User: How can a small helical protein hold a surface where oily and aromatic patches sit among many acidic side chains? The target is a Knr4/Smi1-like domain-containing protein from Micromonosporaceae, and the binder is a 66-residue minibinder. Here are the sequences.

Target: MRSHNYAERLIDVLGVTQRVVPCSWDAVEEAIGQPIPGDYKTFIGHTGSACIDDRLCVFGPNPSESVDIGHMIESLDQGWQYLRENDVDLPEEFFAEGRRLITFAAVQENYFFWDAREGVAPDDWGVVIVDADLEGWHELDMSATECIYKVMVREIDIKPFGQFFGRTEHDIGFFGTE
Starting binder: SLSEEIKEVFKEWLRSLYDLTLFFRRSGDADFDELLSAIMQLILEEFKDEVDEVRERDDDRRRRRR

In silico complex, binder last:
Amino acid sequence: MRSHNYAERLIDVLGVTQRVVPCSWDAVEEAIGQPIPGDYKTFIGHTGSACIDDRLCVFGPNPSESVDIGHMIESLDQGWQYLRENDVDLPEEFFAEGRRLITFAAVQENYFFWDAREGVAPDDWGVVIVDADLEGWHELDMSATECIYKVMVREIDIKPFGQFFGRTEHDIGFFGTE
Amino acid sequence: SLSEEIKEVFKEWLRSLYDLTLFFRRSGDADFDELLSAIMQLILEEFKDEVDEVRERDDDRRRRRR
């Protein structure tokens, strides 16, 4: 209910209600071993991989690896693995057994993740936004579409997002040949 | 510290990854997909190489202080 509400709000505000982007989540879900949350699939079904206000990039399945959610997840997984192999001081709780950060969006060096937990349905996953300097780990008890919406309208204001989303009208750019 | 220096390299990699995403938006041409995929892999390798360099410099500094 709550998650579905924000997907529709995003679709309406961004003016993509009539747009349909055929995409298959099968390869992504097989690669990560878990379903993608339904609110996000609803949203991406209208946008594909896209960039909101030239800043907030959201990833879905895409033939181009640099905007494909599956390849972005794999890249971030490798990045986390290498930091941990080199004993970088990271919050251990996010990397504990049965927890996984699954990326879905980015604003510059600030990446958005589902906080996927073993035994928690994908539709109930929260969100973590990790600051570029790896010092701020913002746990948000909300869906991905609620998070995207609230960042876009500045209801969530994590530095440096405020300087990017001070507009009253919002726009979206699609990736690929759309 | 060593950890802070490595975090800075990671941040630079994340920015490069994001810039590549934005570059693709402007190109949009399927003919460039293999090039963009190769660049994506190269910046990951550069991240790892830069981490290794930071560790080597730290090891050298510690050896000189002994």

Advisor: The binder has to bury greasy side chains in the patches and answer the acids with basic or hydrogen-bonding groups. All structures and binding effects discussed here are computed, not measured, so whether any design really binds is unknown. In the starting model, binder helix 1 runs past target residues from D89 and L134 to F175, while helix 2 covers a stretch from E65 to N86. This design is the first incumbent, and each variant is compared with the best so far.

User: Take F24I+D33A+F47P first. F24 is on helix 1, the other two on helix 2. How does it fare?

Advisor: This variant is far inferior by the score, so the incumbent stays. Binder F24 lies against target S64, V67, F175 and G176, whereas I24 keeps only a contact with S66. F47 covers G79, Y82 and L83, and P47 has no lasting contact. D33 merely grazes S64, and A33 loses even that. Proline is a poor fit within a helix, which may contribute, but the three mutations can't be separated.

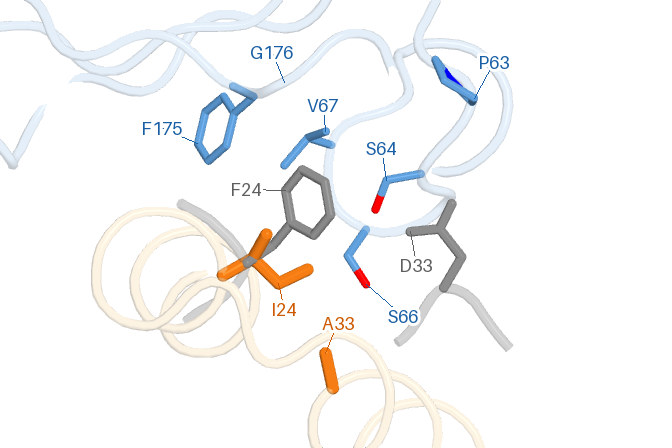
Binder F24I and D33A near target S64, S66, V67 and F175, with the old side chains gray, the new ones orange and the target's residues blue. The close-ups each come from a single predicted structure, whose polar contacts are dashed; some don't hold up in repeat predictions, and the text doesn't count them.

User: What about S3Q+F10M+S37T, which touches the start of helix 1, its greasy face and helix 2?

Advisor: By the score it is about level with the incumbent, which is kept. Q3 still hydrogen-bonds to the backbone of target D89, as S3 does, and adds the backbone of D87. M10 gives up G79 but stays against W80, L83 and L134. T37 still touches E65 without the hydrogen bond S37 makes. Methionine is also large and nonpolar, so it probably replaces phenylalanine here at little cost.

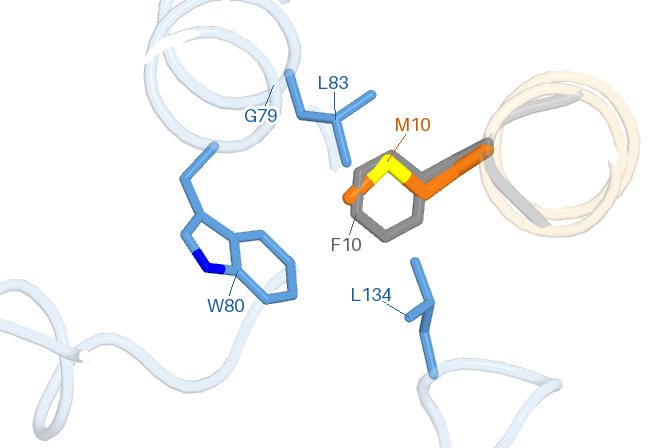
Binder F10M beside target G79, W80, L83 and L134.

User: Now F10R+R15P+L44Q. F10 sits in that same greasy pocket, R15 pairs with E109, and L44 rests on Q78.

Advisor: The variant is far inferior by the score, and the incumbent remains. The new complex is modelled too uncertainly for its contacts to be read. What is at stake is clear from the old ones: F10 against G79, W80, L83 and L134, the R15 salt bridge with target E109, and L44 on Q78. A charged arginine probably suits the nonpolar site of F10 poorly, though the proline or the glutamine could be as much to blame.

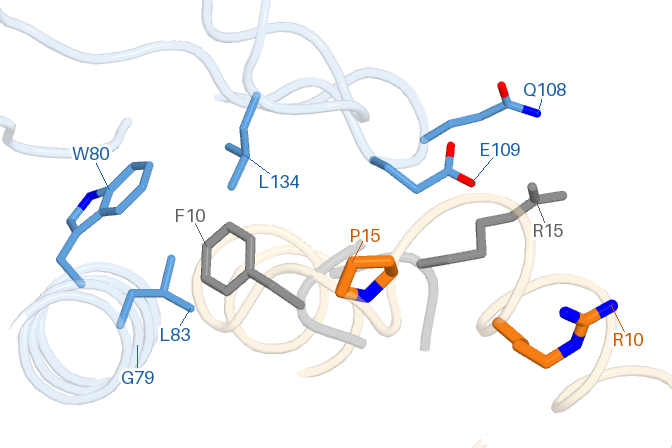
Binder F10R and R15P, with the variant laid onto the earlier design's pose, near target W80, L83, E109 and L134.

User: I6F+S37T enlarges a greasy residue near target V88 and repeats the threonine. What is the result?

Advisor: It is far inferior by the score, so nothing is carried forward. F6 still meets V88, just as I6 does, and T37 again touches E65 without the hydrogen bond. Elsewhere, F24 loses G176 and R55 loses its hydrogen bond to N86. S37T also occurs in a variant that is level, which casts more suspicion on I6F, perhaps through its bulk. The contacts alone don't account for so large a drop.

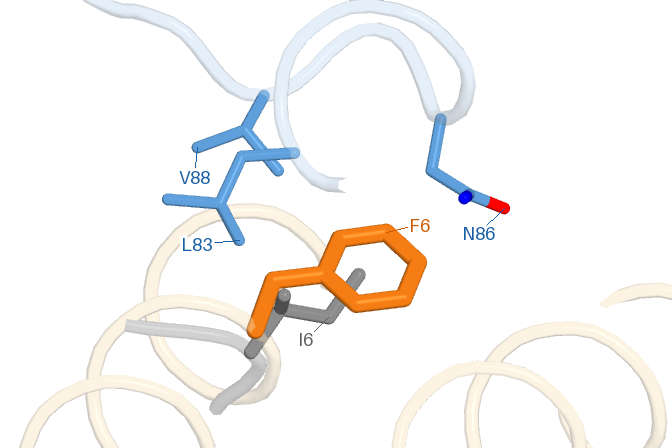
Binder I6F near target L83, N86 and V88.

User: And S3G+K11Y? One removes a side chain, the other puts an aromatic ring near target E109 and A132.

Advisor: This one is about level with the incumbent by the score, and the incumbent stays. G3 loses the hydrogen bond to the backbone of D89. Y11 keeps E109 and A132 and adds D133. Nearby, L14 loses E109 and its backbone hydrogen bond to Y111, while T21 gains F59. The gains and losses may roughly cancel; tyrosine is long enough to keep the contacts of K11.

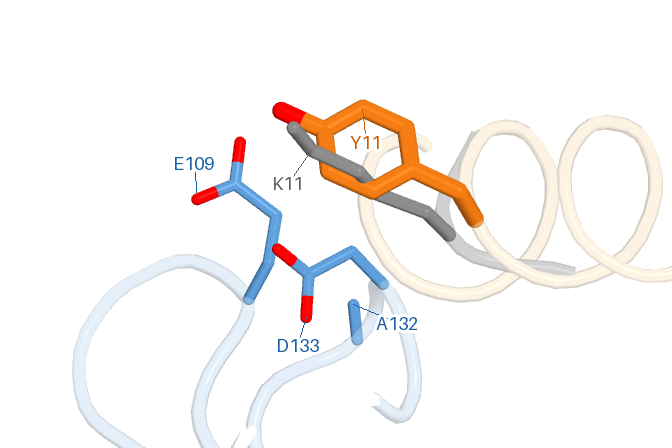
Binder K11Y beside target E109, A132 and D133.

User: L17G+L22Q+R25Q trims helix 1 in three places. Does the design tolerate that?

Advisor: No, it is far inferior by the score, and the incumbent holds. The variant's pose is too doubtful to list new contacts. In the incumbent, L17 sits on target M72, L22 just brushes C51 and C57, and R25 forms a salt bridge with D54 while lying against F175. Glutamine has no charge to offer D54, a plausible part of the loss, but the three mutations come as one package.

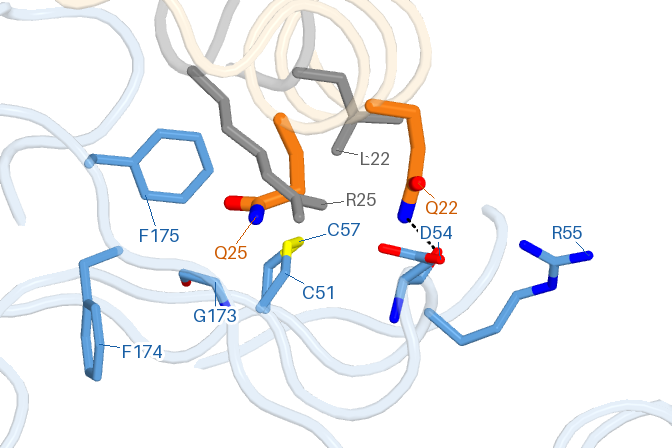
Binder R25Q and L22Q near target C51, D54, C57 and F175.

User: L17R+F47M puts a charge at position 17 and a flexible side chain at 47. Where does that land?

Advisor: About level by the score, so the incumbent is kept. R17 still rests on target M72, as L17 does. M47 only skims G79, where F47 covers G79, Y82 and L83. Among the other changes, K11 gains a salt bridge with D133, while T21 loses C57 and its hydrogen bond to the backbone of S66. Arginine's long carbon chain may be what lets it stay on M72.

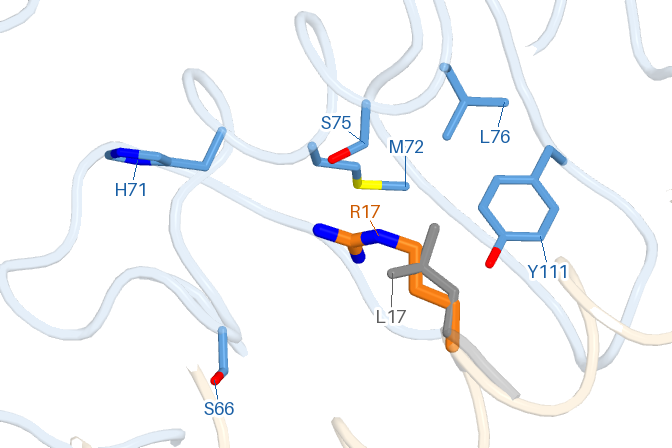
Binder L17R near target H71, M72, L76 and Y111.

User: K11A+L14E shortens a basic residue and places an acid in the middle of helix 1. What then?

Advisor: The variant is far inferior by the score and is dropped. Its contacts can't be read with confidence. K11 normally lies along target E109 and A132, and L14 packs against L76, E109 and Y111. Glutamate at 14 would put a negative charge where the incumbent touches an acid, E109, so repulsion is a likely factor, though K11A is not excluded.

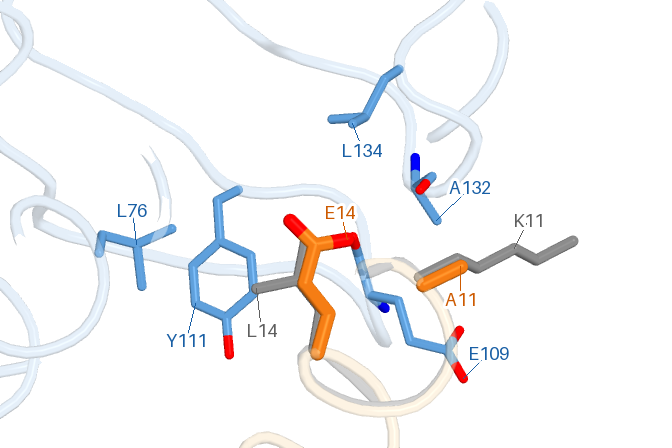
Binder L14E and K11A near target L76, E109, Y111 and A132.

User: Next is S3T+Y18Q+F47Q, which swaps two aromatic residues for glutamine.

Advisor: It is far inferior by the score, leaving the incumbent in place. Again the modelled pose is too unsure to describe. Y18 has much to lose: it hydrogen-bonds to the backbone of target R55 and lies against C57, A106, V107 and Q108. F47 covers G79, Y82 and L83. Glutamine has no aromatic ring to fill either place, which probably hurts, but the share of each mutation is unknown.

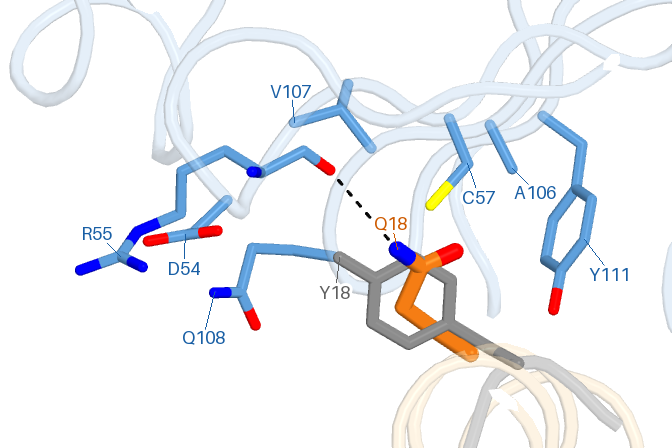
Binder Y18Q near target R55, C57, A106, V107 and Q108.

User: K11S+L22N+L44N makes three positions small or polar. Is that any gentler?

Advisor: Somewhat, but it is still plainly inferior by the score, and the incumbent stays. S11 reaches A132 but no longer E109. N22 brushes C51 and C57 just as L22 does. N44 trades the contact of L44 with Q78 for a hydrogen bond to S75. F24 also loses S64, V67 and F175. Serine is probably too short to replace lysine fully, but the F24 losses can't be assigned to any one mutation.

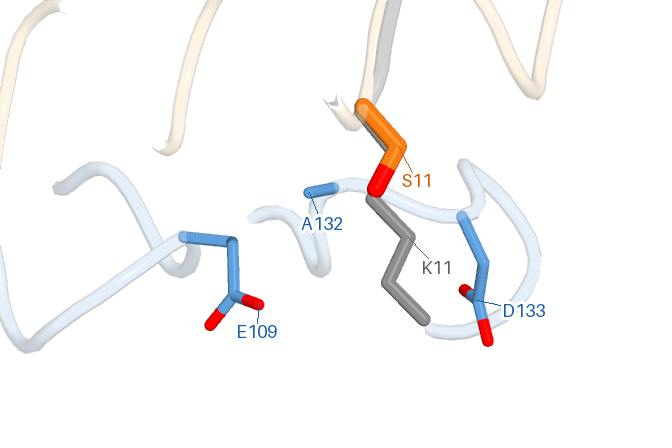
Binder K11S beside target E109, A132 and D133.

User: S3N+K11R+R25Y returns to three positions already varied. How does this combination do?

Advisor: It is superior by the score and becomes the new incumbent, so N3, R11 and Y25 are carried forward. N3 keeps the hydrogen bond to the backbone of D89 and also packs on that residue. R11 retains E109 and A132 and adds a salt bridge with E109. Y25 gives up the salt bridge of R25 with D54 but hydrogen-bonds to it, and it reaches C51, G173 and F175. An aromatic ring that can also hydrogen-bond seems apt for this mixed spot, though the gain belongs to the trio.

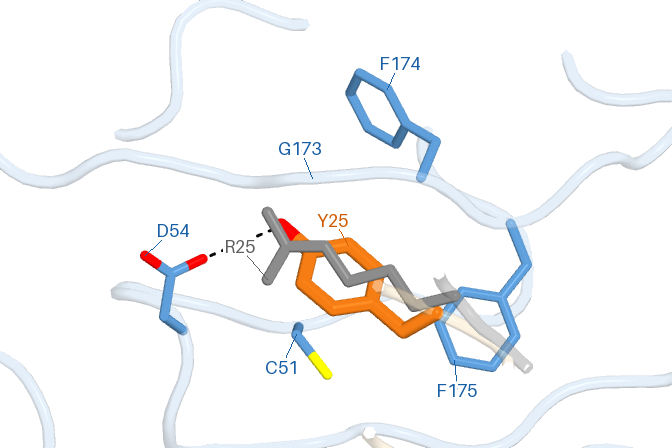
Binder R25Y near target C51, D54, G173 and F175.

User: Against that new incumbent, I6S+K7E+R26E removes a greasy residue and reverses two charges.

Advisor: The variant is far inferior by the score, and the incumbent stands. The new pose is too uncertain for contacts. Before the change, I6 packs on target V88, K7 touches V88 and L134 and hydrogen-bonds to the backbone of D89, and R26 hardly meets D54. Acids D89, D133 and E135 lie around K7, so a glutamate there is likely unwelcome, but I6S and R26E may share the blame.

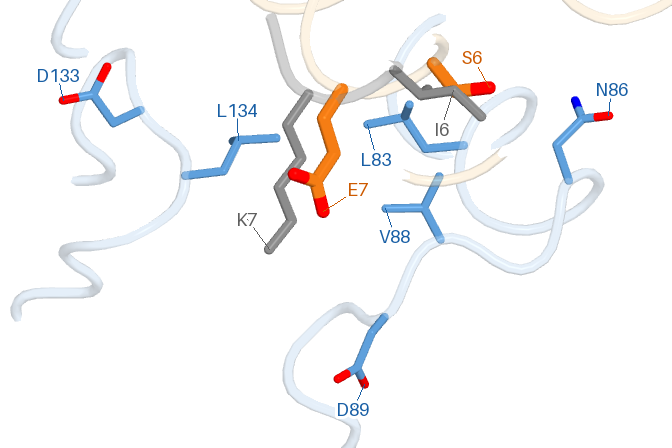
Binder K7E and I6S near target V88, D89, D133 and L134.

User: W13S+L14F removes one large aromatic side chain and adds another next door. Can they compensate?

Advisor: Not by the score, where the variant is far inferior, so the incumbent remains. W13 lies on target S75 and G79, and S13 has no lasting contact. F14 does pick up S75 and G79 while keeping L76 and Y111, but it loses E109. Y18 also loses its backbone hydrogen bond to Y111. Serine is far too small to fill the space of tryptophan, a probable cause, though L14F is not cleared.

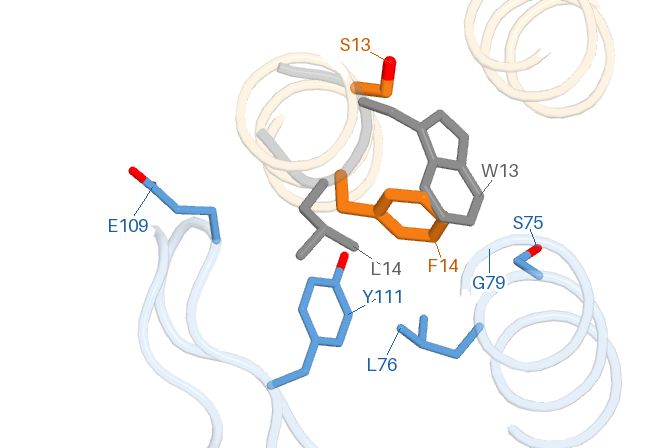
Binder L14F and W13S near target S75, L76, G79 and Y111.

User: K7R+L44K keeps one positive charge and adds another. Do the nearby acids favor it?

Advisor: Apparently not: it is far inferior by the score, and the incumbent is unchanged. R7 keeps the hydrogen bond to the backbone of D89 and the contact with L134 but loses V88. K44 exchanges the contact of L44 with Q78 for a hydrogen bond to S75, and S37 no longer packs on E65. These are modest shifts for such a large drop, so the contacts don't really explain it.

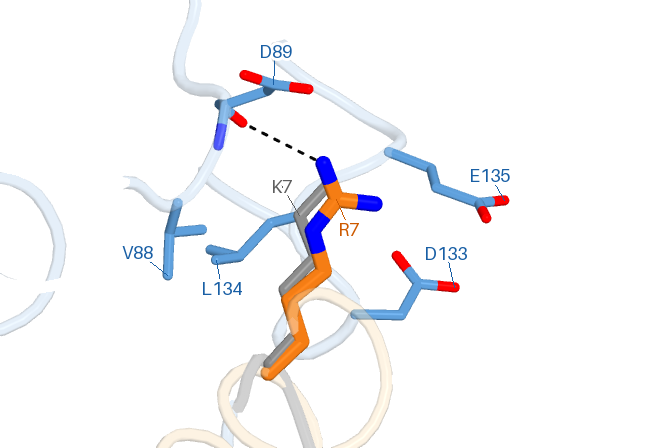
Binder K7R near target V88, D89, L134 and E135.

User: L14V+L36V trims a leucine on each helix. What does the smaller size do?

Advisor: It is superior by the score, so V14 and V36 join the incumbent. V14 drops L76, E109 and the backbone hydrogen bond to Y111, but still packs on Y111 and now touches A132. V36 settles on S66, which L36 merely grazes. D33 also gains a hydrogen bond to the backbone of E65, while S37 loses its own to E65. The smaller valines may simply fit better, but the two are not separated.

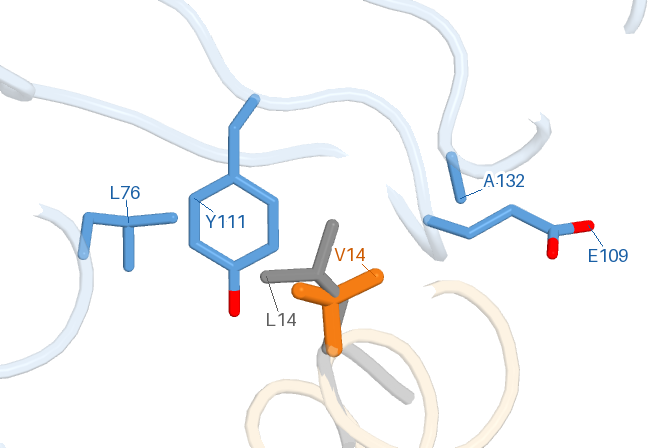
Binder L14V near target L76, E109, Y111 and A132.

User: Finally for this incumbent, F10M+F24V+V36L: two aromatics become aliphatic, and position 36 goes back to leucine.

Advisor: The variant is far inferior by the score, and the incumbent is kept. M10 holds the same residues as F10: W80, L83 and L134. V24 keeps V67 and gains F175 but loses S64 and S66, and L36 slips back to grazing S64 and S66. K7 loses V88 and its hydrogen bond to the backbone of D89. Since F10M also sits in a level variant, F24V or V36L looks the likelier problem, without proof.

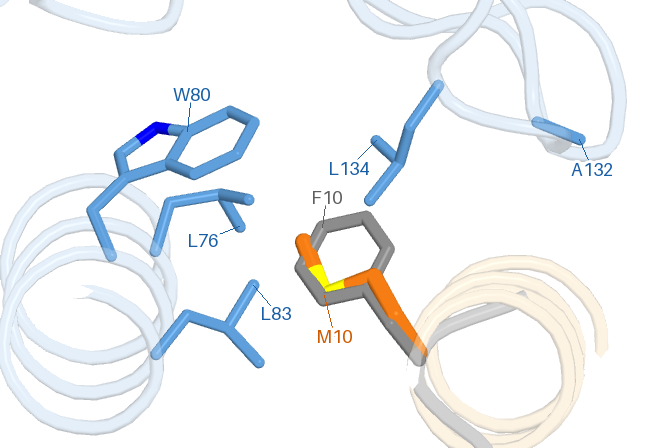
Binder F10M near target W80, L83, A132 and L134.

User: So which design stands as the overall best?

Advisor: The incumbent carrying S3N+K11R+L14V+R25Y+L36V, which is superior to the starting design by the score.

Final binder: SLNEEIKEVFREWVRSLYDLTLFFYRSGDADFDELVSAIMQLILEEFKDEVDEVRERDDDRRRRRR

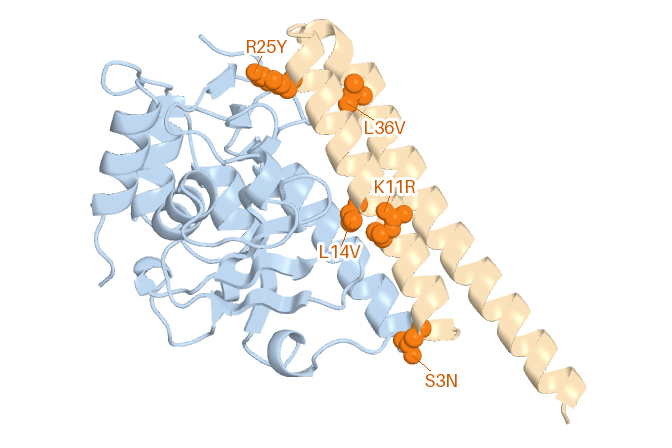
The whole final complex, with the target pale blue, the binder pale orange and the side chains that differ from the start as orange spheres.

User: What, then, does this target want from a binder?

Advisor: The predictions favor a helix 1 that keeps its large nonpolar and aromatic residues. I6 belongs by V88, F10 by W80, L83 and L134, W13 by S75 and G79, Y18 by A106 to Q108, and F24 by S64 to V67. F10 may tolerate methionine, but arginine there appears in a failing variant. At 24, both isoleucine and valine appear in far inferior variants, always with other mutations.

Position 14 favors a compact nonpolar side chain: valine is in a superior variant, while glutamate and phenylalanine are in poor ones. Position 11 favors a long side chain, with arginine best placed to pair with E109; tyrosine is level, and alanine and serine come with losses. At 25, tyrosine suits the mix of D54, C51 and F175, while glutamine appears in a failure. Position 3 is forgiving, though asparagine is in the best design.

K7 is best left as lysine, since neither glutamate nor arginine appears in a successful variant. On helix 2, the predictions favor valine at 36, leucine at 44 and a nonpolar residue at 47, where methionine is level but proline and glutamine accompany large losses.

What to avoid is acid facing the target's acids, proline within the helices, and small or polar replacements for the large buried residues. Most of these mutations were combined with others, so these are leanings of the predictions, not proven rules.